User: What surface does this nanobody cover on its target, a DUF2203 family protein from Chloroflexota?

Target: MTRYFTLEEAQELVNWLEEIFNGLSKLLKRLDELNDNIEQLENPVISNGLDDVVTQRIESMEQELSQTLTKINEQIQTVHQRGILVKSIQNGLVDFPYIFEDREVYLCWHSGEQEIKYWHEIDTGFPGRKPL

Starting nanobody: QVQLQESGGGLVQAGGSLRLSCAASGQTRSLKAMGWFRQAPGKEREFVALIFLGRGFRYYADSVQGRFTISRDNAETTVYLQMNSLKPEDTAVYYCAASTSFGAFFPADYDYWGQGTQVTVSS

Here is the predicted structure of the unmutated complex.
């Protein structure tokens, strides 16, 4: 069942959302680093290829990659548990279900915005957002 | 620019199997992830699976874990979705998507999309 927010309830969550998405940004950066490092170690020109030390490094990095993905998913779930819809982690976008003039719409927040100032129709997304 | 072309959709009985393909062409060297989404009528697109185009790390939605397998062919930048033990609730249009980022879990995280291929699972 969809939870609907008042504007005031949503505004109270902006600082918490910014903390969540700052943490997600760091985890995404680590994800990129791990994938780049694994790719370099698998390159025979760079790594000299085949010894057990390189294999163990790759396996260790793959374990950390899996753990990083688990942490990302856990953070997304904490946002969803509050009834907030994550629409992009790359762009830091969330929507709050909201009733405007007897219609369901979304209040829209983009990471870095200090308050919620925009809404959009369910089917238009961030590009169609309008000022409150 | 990247173009994505899905194929392999169709009608199948519950419990059956189907294999989807997605061929990527164009400027594919910048792609880091490809994935599958699906959309049933009147619902939003939902994540099904992704694969990283480097080491091939795979991630699945809970609803398909253990039944679906994503894989790839590096030489042609083609991604596959093997769907086993199909259920009527798997009926949807399946979309291939590609991203220049590894953290692509939501439709808005994907830069390129195919036209979709219909999968219908009859009871």
């Amino acid at each position: 069942m969809t939870r609907y927010f008042t504007l005031e309830e949503a505004q109270e969550l902006v600082n918490w959302l910014e903390e969540i998405f700052n943490g997600l940004s760091k985890l995404l950066k680590r994800l990129d680093e791990l994938n780049d490092n694994i790719e370099q170690l698998e390159n025979p020109v760079i790594s000299n290829g085949l010894d057990d030390v390189v294999t163990q490094r790759i396996e260790s990095m793959e374990q950390e990659l899996s753990q990083t993905l688990t942490k990302i998913n856990e953070q997304i779930q904490t946002v969803h548990q509050r009834g907030i819809l994550v629409k992009s982690i790359q762009n830091g976008l969330v929507d709050f279900p909201y009733i405007f003039e007897d219609r369901e719409v979304y209040l829209c927040w983009h990471s870095g915005e200090q308050e919620i100032k925009y809404w959009h129709e369910i089917d238009t997304g961030f590009p169609g957002r309008k000022p409150l | 620019q990247v173009q994505l072309q899905e194929s392999g959709g169709g009608l199948v009985q519950a419990g059956g199997s189907l294999r989807l393909s997605c061929a990527a062409s164009g400027q594919t060297r910048s792609l880091k992830a490809m994935g599958w989404f699906r959309q049933a009528p009147g619902k939003e697109r939902e994540f099904v699976a992704l694969i990283f185009l480097g080491r091939g790390f795979r991630y699945y939605a809970d609803s398909v874990q253990g039944r679906f397998t994503i894989s790839r062919d590096n030489a042609e930048t083609t991604v596959y979705l093997q769907m086993n033990s199909l259920k009527p609730e798997d009926t949807a249009v399946y979309y291939c998507a590609a991203s220049t980022s590894f953290g692509a879990f939501f439709p808005a995280d994907y830069d390129y999309w195919g036209q979709g291929t219909q999968v219908t699972v009859s009871s």

Reply: It covers a helical face, including the target's N35, E62, L65 and L69, and a neighboring strand and loop from V86 to Q90. Numbering is sequential along each chain, not an antibody scheme. All structures and outcomes here are computed, not measured.

User: In CDR3, the binder's F106 rests against the target's I76, H80 and V86 through I89. What is the predicted outcome of F106->L?

Reply: An improvement, making this the current lead. Leucine keeps the target's I76, V86 and S88, while the binder's Y59 gains a hydrogen bond to the target's T70. A smaller hydrophobic side chain may let the binder settle more comfortably.

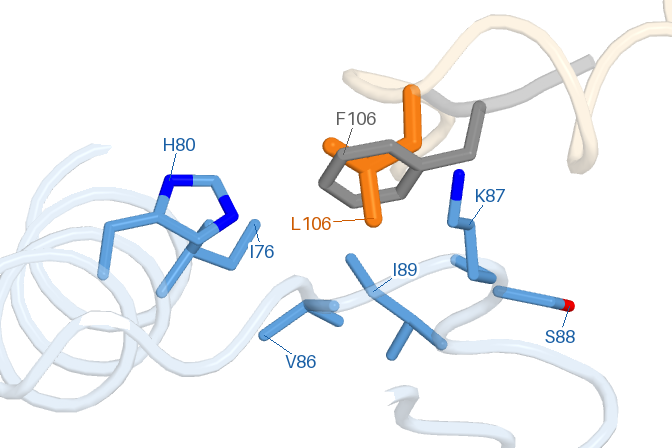
F106->L beside the target's I76, V86 and S88, with the old side chain gray, the new one orange and target residues blue. Only one of the repeated predictions is pictured each time, with dashes for its possible hydrogen bonds; the description keeps to bonds found in a majority of the models.

User: The binder's F52 touches the target's N35, L65 and L69; Y59 meets L69 and T70; L106 sits as described; and A108 grazes K87 and S88. Are F52->Q, Y59->F, L106->W and A108->D predicted to compromise binding relative to the current lead?

Reply: Yes, severely. The pose shifts, with W106 moving toward the target's L28 and L31 and Q52 leaving L65 and L69. Added bulk and lost hydrophobic contact could both contribute.

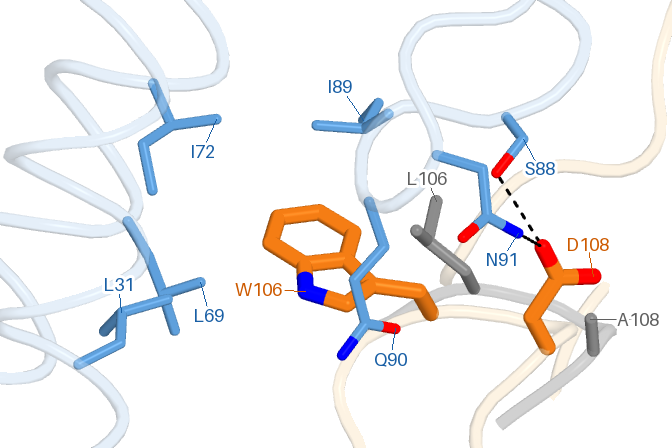
L106->W and A108->D near the target's L31, I72, S88 and Q90, with the old binder overlaid on the new pose.

User: Consider R55->S with F105->W. The binder's R55 forms salt bridges with the target's E42 and E62, and F105 lies on L69, I72 and I76. Is binding predicted to rise, fall or hold?

Reply: It falls. S55 trades the salt bridges for a hydrogen bond to the target's N35, and W105 leaves L69 and I72 for N73 and I89. Tryptophan may be too large here, though either substitution could be responsible.

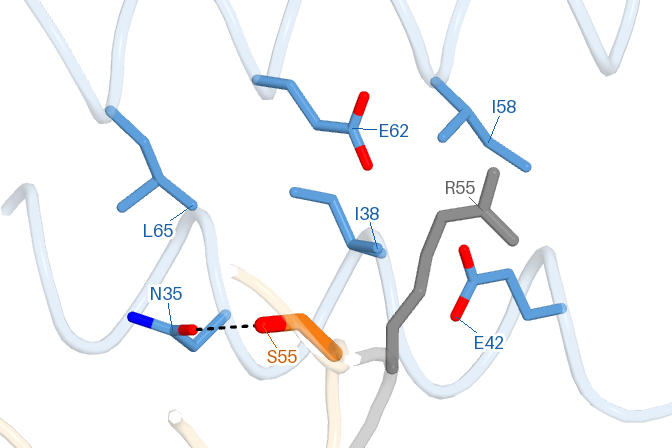
R55->S near the target's N35, I38, E42 and E62.

User: The binder's F57 covers the target's E62, L65, S66 and L69, and L106 touches I76, V86 and S88. Does F57->M with L106->V gain or lose predicted affinity?

Reply: It loses affinity. M57 keeps only the target's E62 and L65, and V106 only S88. Valine is probably too short to reach the hydrophobic I76 and V86, but its effect is not isolated.

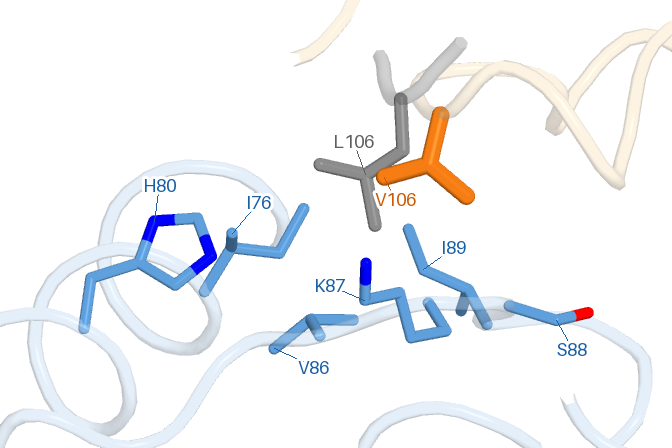
L106->V near the target's I76, V86 and S88.

User: The binder's F102 contacts the target's L31, D32 and N35, with a backbone hydrogen bond to Q90, while A108 skims K87 and S88. Is F102->L with A108->D expected to enhance or reduce affinity?

Reply: Neither, so the current lead stays. L102 touches just the target's N35, and D108 remains peripheral. The ring at 102 seems dispensable.

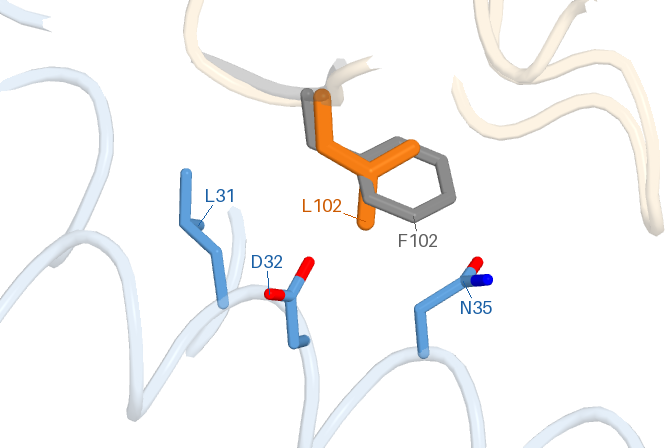
F102->L beside the target's L31, D32 and N35.

User: In CDR2, the binder's F57 spans the target's E62 to L69, and Y59 touches L69 and hydrogen-bonds to T70. With F57->L and Y59->L, is modelled binding tighter or looser?

Reply: Much looser. L57 holds the target's L65 and L69, but L59 touches only N73, and the binder's F52 loses N35 and L65. Removing both rings may unsettle CDR2 on the helix.

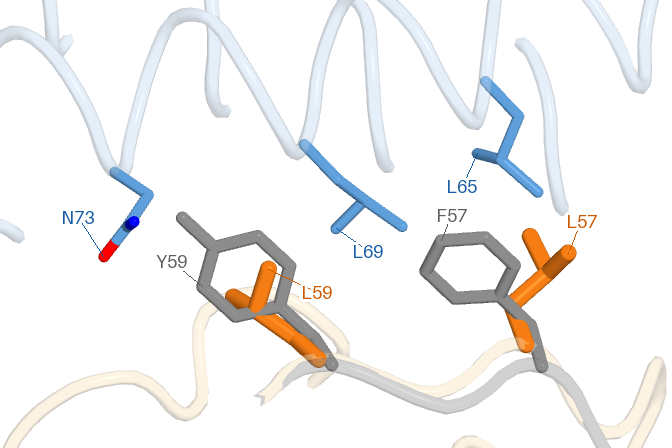
F57->L and Y59->L near the target's L65, L69 and N73, with the old binder overlaid on the new pose.

User: The binder's F52 lies on the target's N35, L65 and L69; S101 hydrogen-bonds to Q90; A108 brushes K87 and S88; and D109 hydrogen-bonds to S88 and the backbone of I89 and Q90. What is predicted for F52->E, S101->D, A108->V and D109->V?

Reply: A large reduction, in a different pose. E52 has no lasting contact, V108 and V109 meet the target's H80 and I76, and D101 takes over bonding to S88 and I89. Charge likely suits the leucines poorly, and valine's side chain cannot hydrogen-bond.

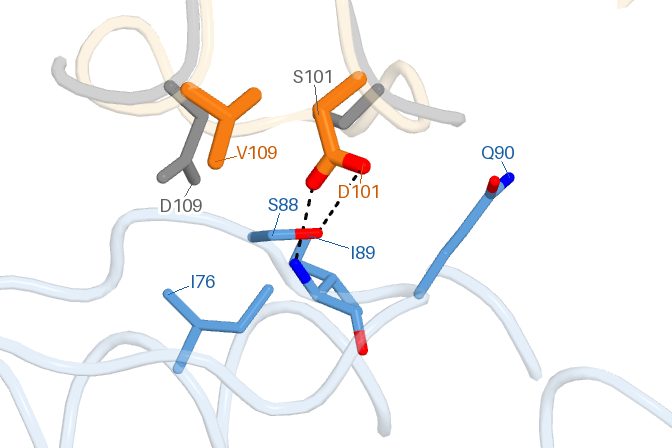
D109->V and S101->D near the target's I76, S88, I89 and Q90, with the old binder overlaid on the new pose.

User: The binder's Y59 bonds to the target's T70, and D109 to S88, I89 and Q90. Are Y59->N and D109->S expected to compromise binding?

Reply: Yes, greatly. N59 bonds to the target's S66 instead, and S109 retains only a backbone hydrogen bond to Q90. Polarity alone apparently cannot replace tyrosine's reach or aspartate's carboxylate.

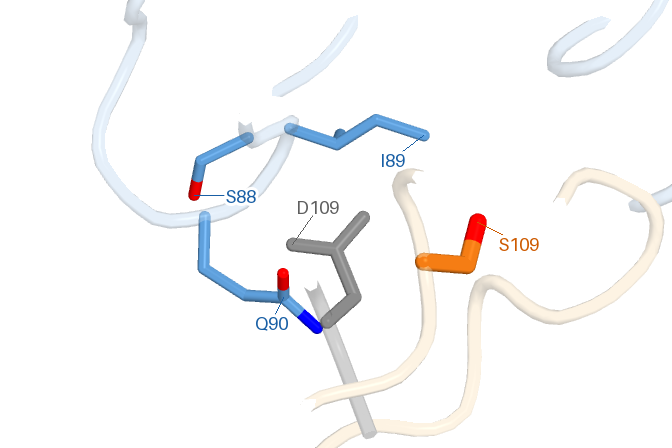
D109->S beside the target's S88, I89 and Q90.

User: Consider F102->P alone, where the binder's phenylalanine touches the target's L31, D32 and N35 and its backbone bonds to Q90. Does that raise, lower or preserve predicted binding?

Reply: It lowers it sharply. Proline touches only the target's L31. Leucine was tolerated despite also losing contacts, so proline's rigid backbone probably distorts CDR3.

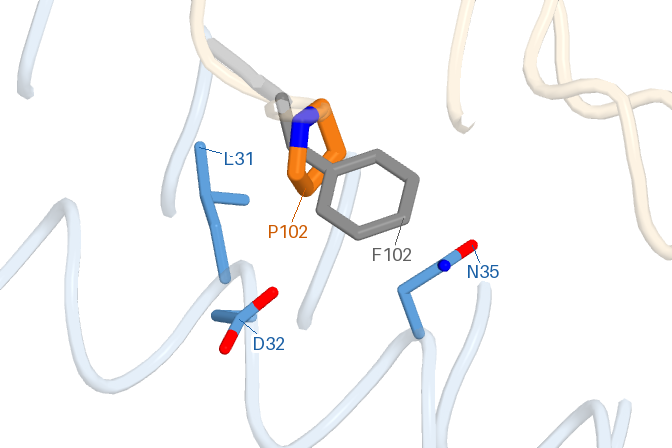
F102->P near the target's L31, D32 and N35.

User: The binder's F57 and Y59 line the target's helix from E62 to T70, while F105 and L106 cover L69, I72, I76, V86 and S88. Do F57->M, Y59->R, F105->L and L106->G gain or lose predicted affinity?

Reply: They lose a great deal. The binder cannot be placed reliably, so contacts offer no explanation. Stripping so much hydrophobic surface is a plausible cause.

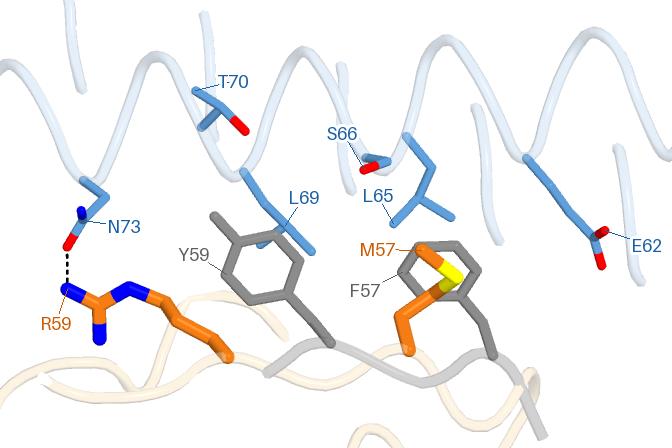
F57->M and Y59->R with the target's E62, L65, L69 and T70.

User: The binder's F52 and F105 flank the target's L69, R55 pairs with E42 and E62, and D109 bonds to S88 through Q90. Are F52->S, R55->H, F105->I and D109->N expected to enhance or reduce affinity?

Reply: To reduce it strongly. S52 hardly reaches the target's N35, H55 bonds to N35, I105 touches only N73, and N109 bonds only to Q90. Packing and polar anchoring likely suffer together.

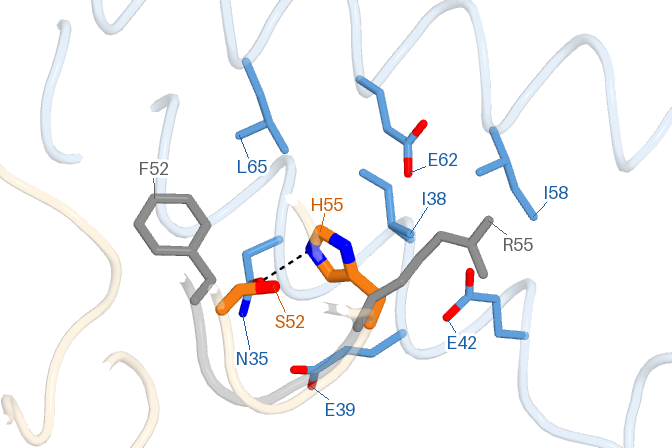
R55->H and F52->S near the target's N35, E42, E62 and L65.

User: The binder's F57 rests on the target's E62, L65, S66 and L69, and S101 hydrogen-bonds to Q90. Does F57->V with S101->F give tighter or looser modelled binding?

Reply: Tighter, and both substitutions pass into the current lead. V57 keeps the target's E62 and L65, F101 lies against Q90, and the binder's Y59 switches its hydrogen bond from T70 to N73. The new ring may add buried surface while valine gives Y59 room, but the effects cannot be separated.

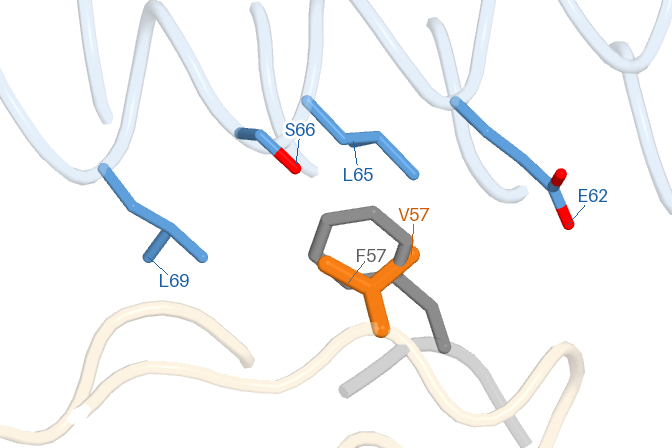
F57->V beside the target's E62, L65, S66 and L69.

User: The binder's Y59 now touches the target's L69 and T70 and bonds to N73; F105 contacts L69, I72, N73 and I76. What is the predicted outcome of Y59->F with F105->Y?

Reply: A large reduction. F59 keeps its packing without the hydrogen bond, and Y105 loses the target's L69 and I72. A hydroxyl may fit poorly among those nonpolar residues, though the one removed at 59 could also matter.

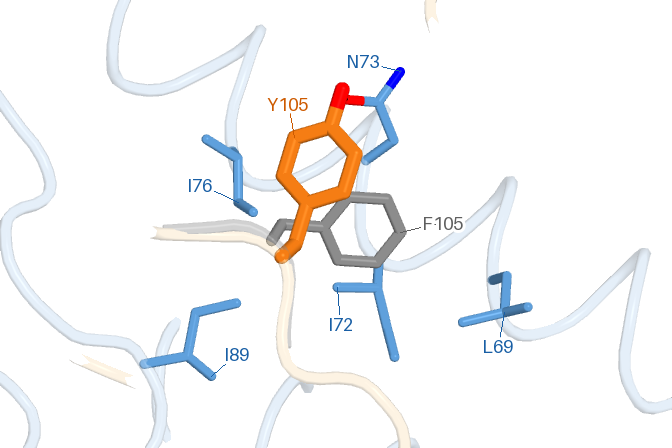
F105->Y near the target's L69, I72, N73 and I76.

User: The binder's G54 has no persistent contact, R55 pairs with the target's E42 and E62, F102 touches L31 and N35, and F105 spans L69 to I76. Are G54->S, R55->N, F102->L and F105->L predicted to compromise binding?

Reply: No, they improve it, and this design becomes the current lead. S54 and N55 both hydrogen-bond to the target's N35, L102 keeps L31 and N35, and L105 meets I72, N73 and I89. The binder's F101, L106 and D109 also gain packing against the target's I89. Together these may outweigh the lost salt bridges and Y59's lost hydrogen bond, though no single substitution can be credited.

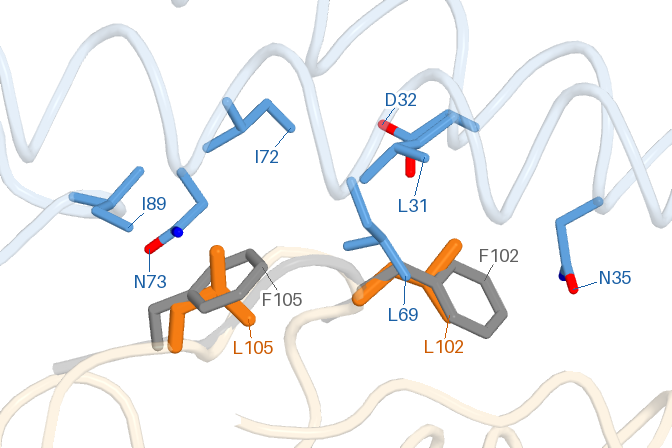
F105->L and F102->L among the target's L31, N35, I72 and I89.

User: Consider L102->E, where the binder's leucine touches the target's L31 and N35. Is binding predicted to rise, fall or hold?

Reply: It falls steeply. Glutamate bonds to the target's N35 but leaves L31 and sits near the negative D32, while the binder's S54 loses its hydrogen bond. Charge repulsion and lost hydrophobic contact are the likely causes.

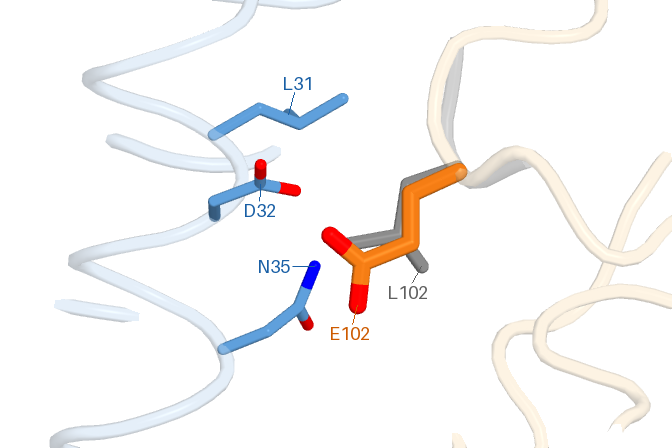
L102->E beside the target's L31, D32 and N35.

User: The binder's F101 touches the target's L28, I89 and Q90, and D109 bonds to S88, I89 and Q90. Does F101->Q with D109->R gain or lose predicted affinity?

Reply: It loses heavily, and the pose shifts. R109 forms salt bridges with the target's E42 and E62, while Q101 only grazes E62. Those new pairs apparently cannot repay abandoning the target's loop.

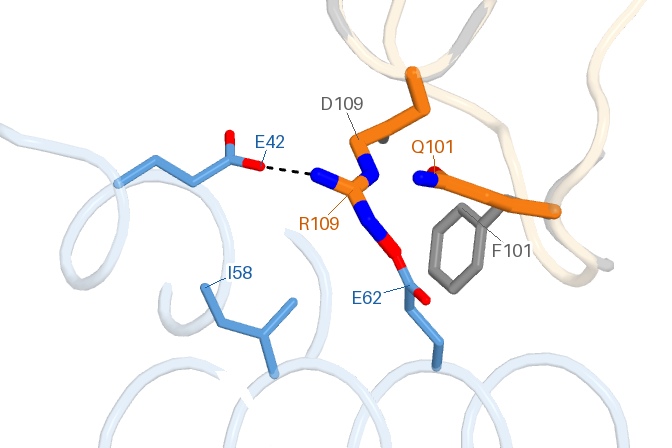
D109->R and F101->Q near the target's E42, I58 and E62, with the old binder overlaid on the new pose.

User: Which design is best overall, and what does this target want?

Reply: The best carries G54->S, R55->N, F57->V, S101->F, F102->L, F105->L and F106->L. It is predicted to bind far better than the start, with a confidently modelled interface.

Final nanobody: QVQLQESGGGLVQAGGSLRLSCAASGQTRSLKAMGWFRQAPGKEREFVALIFLSNGVRYYADSVQGRFTISRDNAETTVYLQMNSLKPEDTAVYYCAASTFLGALLPADYDYWGQGTQVTVSS

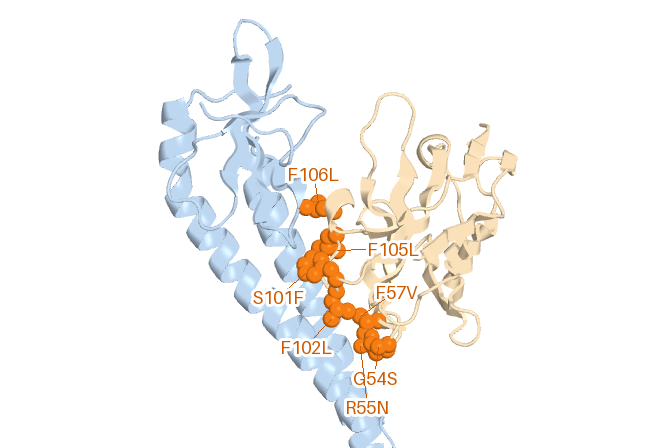
The final complex, with the target pale blue, the binder pale orange and side chains that differ from the start as orange spheres.

In CDR3, the predictions favor hydrophobic side chains around the target's I89 and L31: phenylalanine at binder position 101 and leucines at 102, 105 and 106. They also favor keeping the binder's D109, which hydrogen-bonds to the target's S88 and loop backbone.

In CDR2, they favor the binder's F52 and Y59 on the target's L65, L69 and T70, with valine sufficient at 57. Small polar residues at 54 and 55 suit the target's N35, and the salt bridges appear optional.

They disfavor proline or glutamate at binder position 102, each tested alone. Less certainly, because other substitutions came along, they disfavor replacing F52, Y59 or D109, placing tryptophan or tyrosine at 105, and making 106 much larger or smaller than leucine.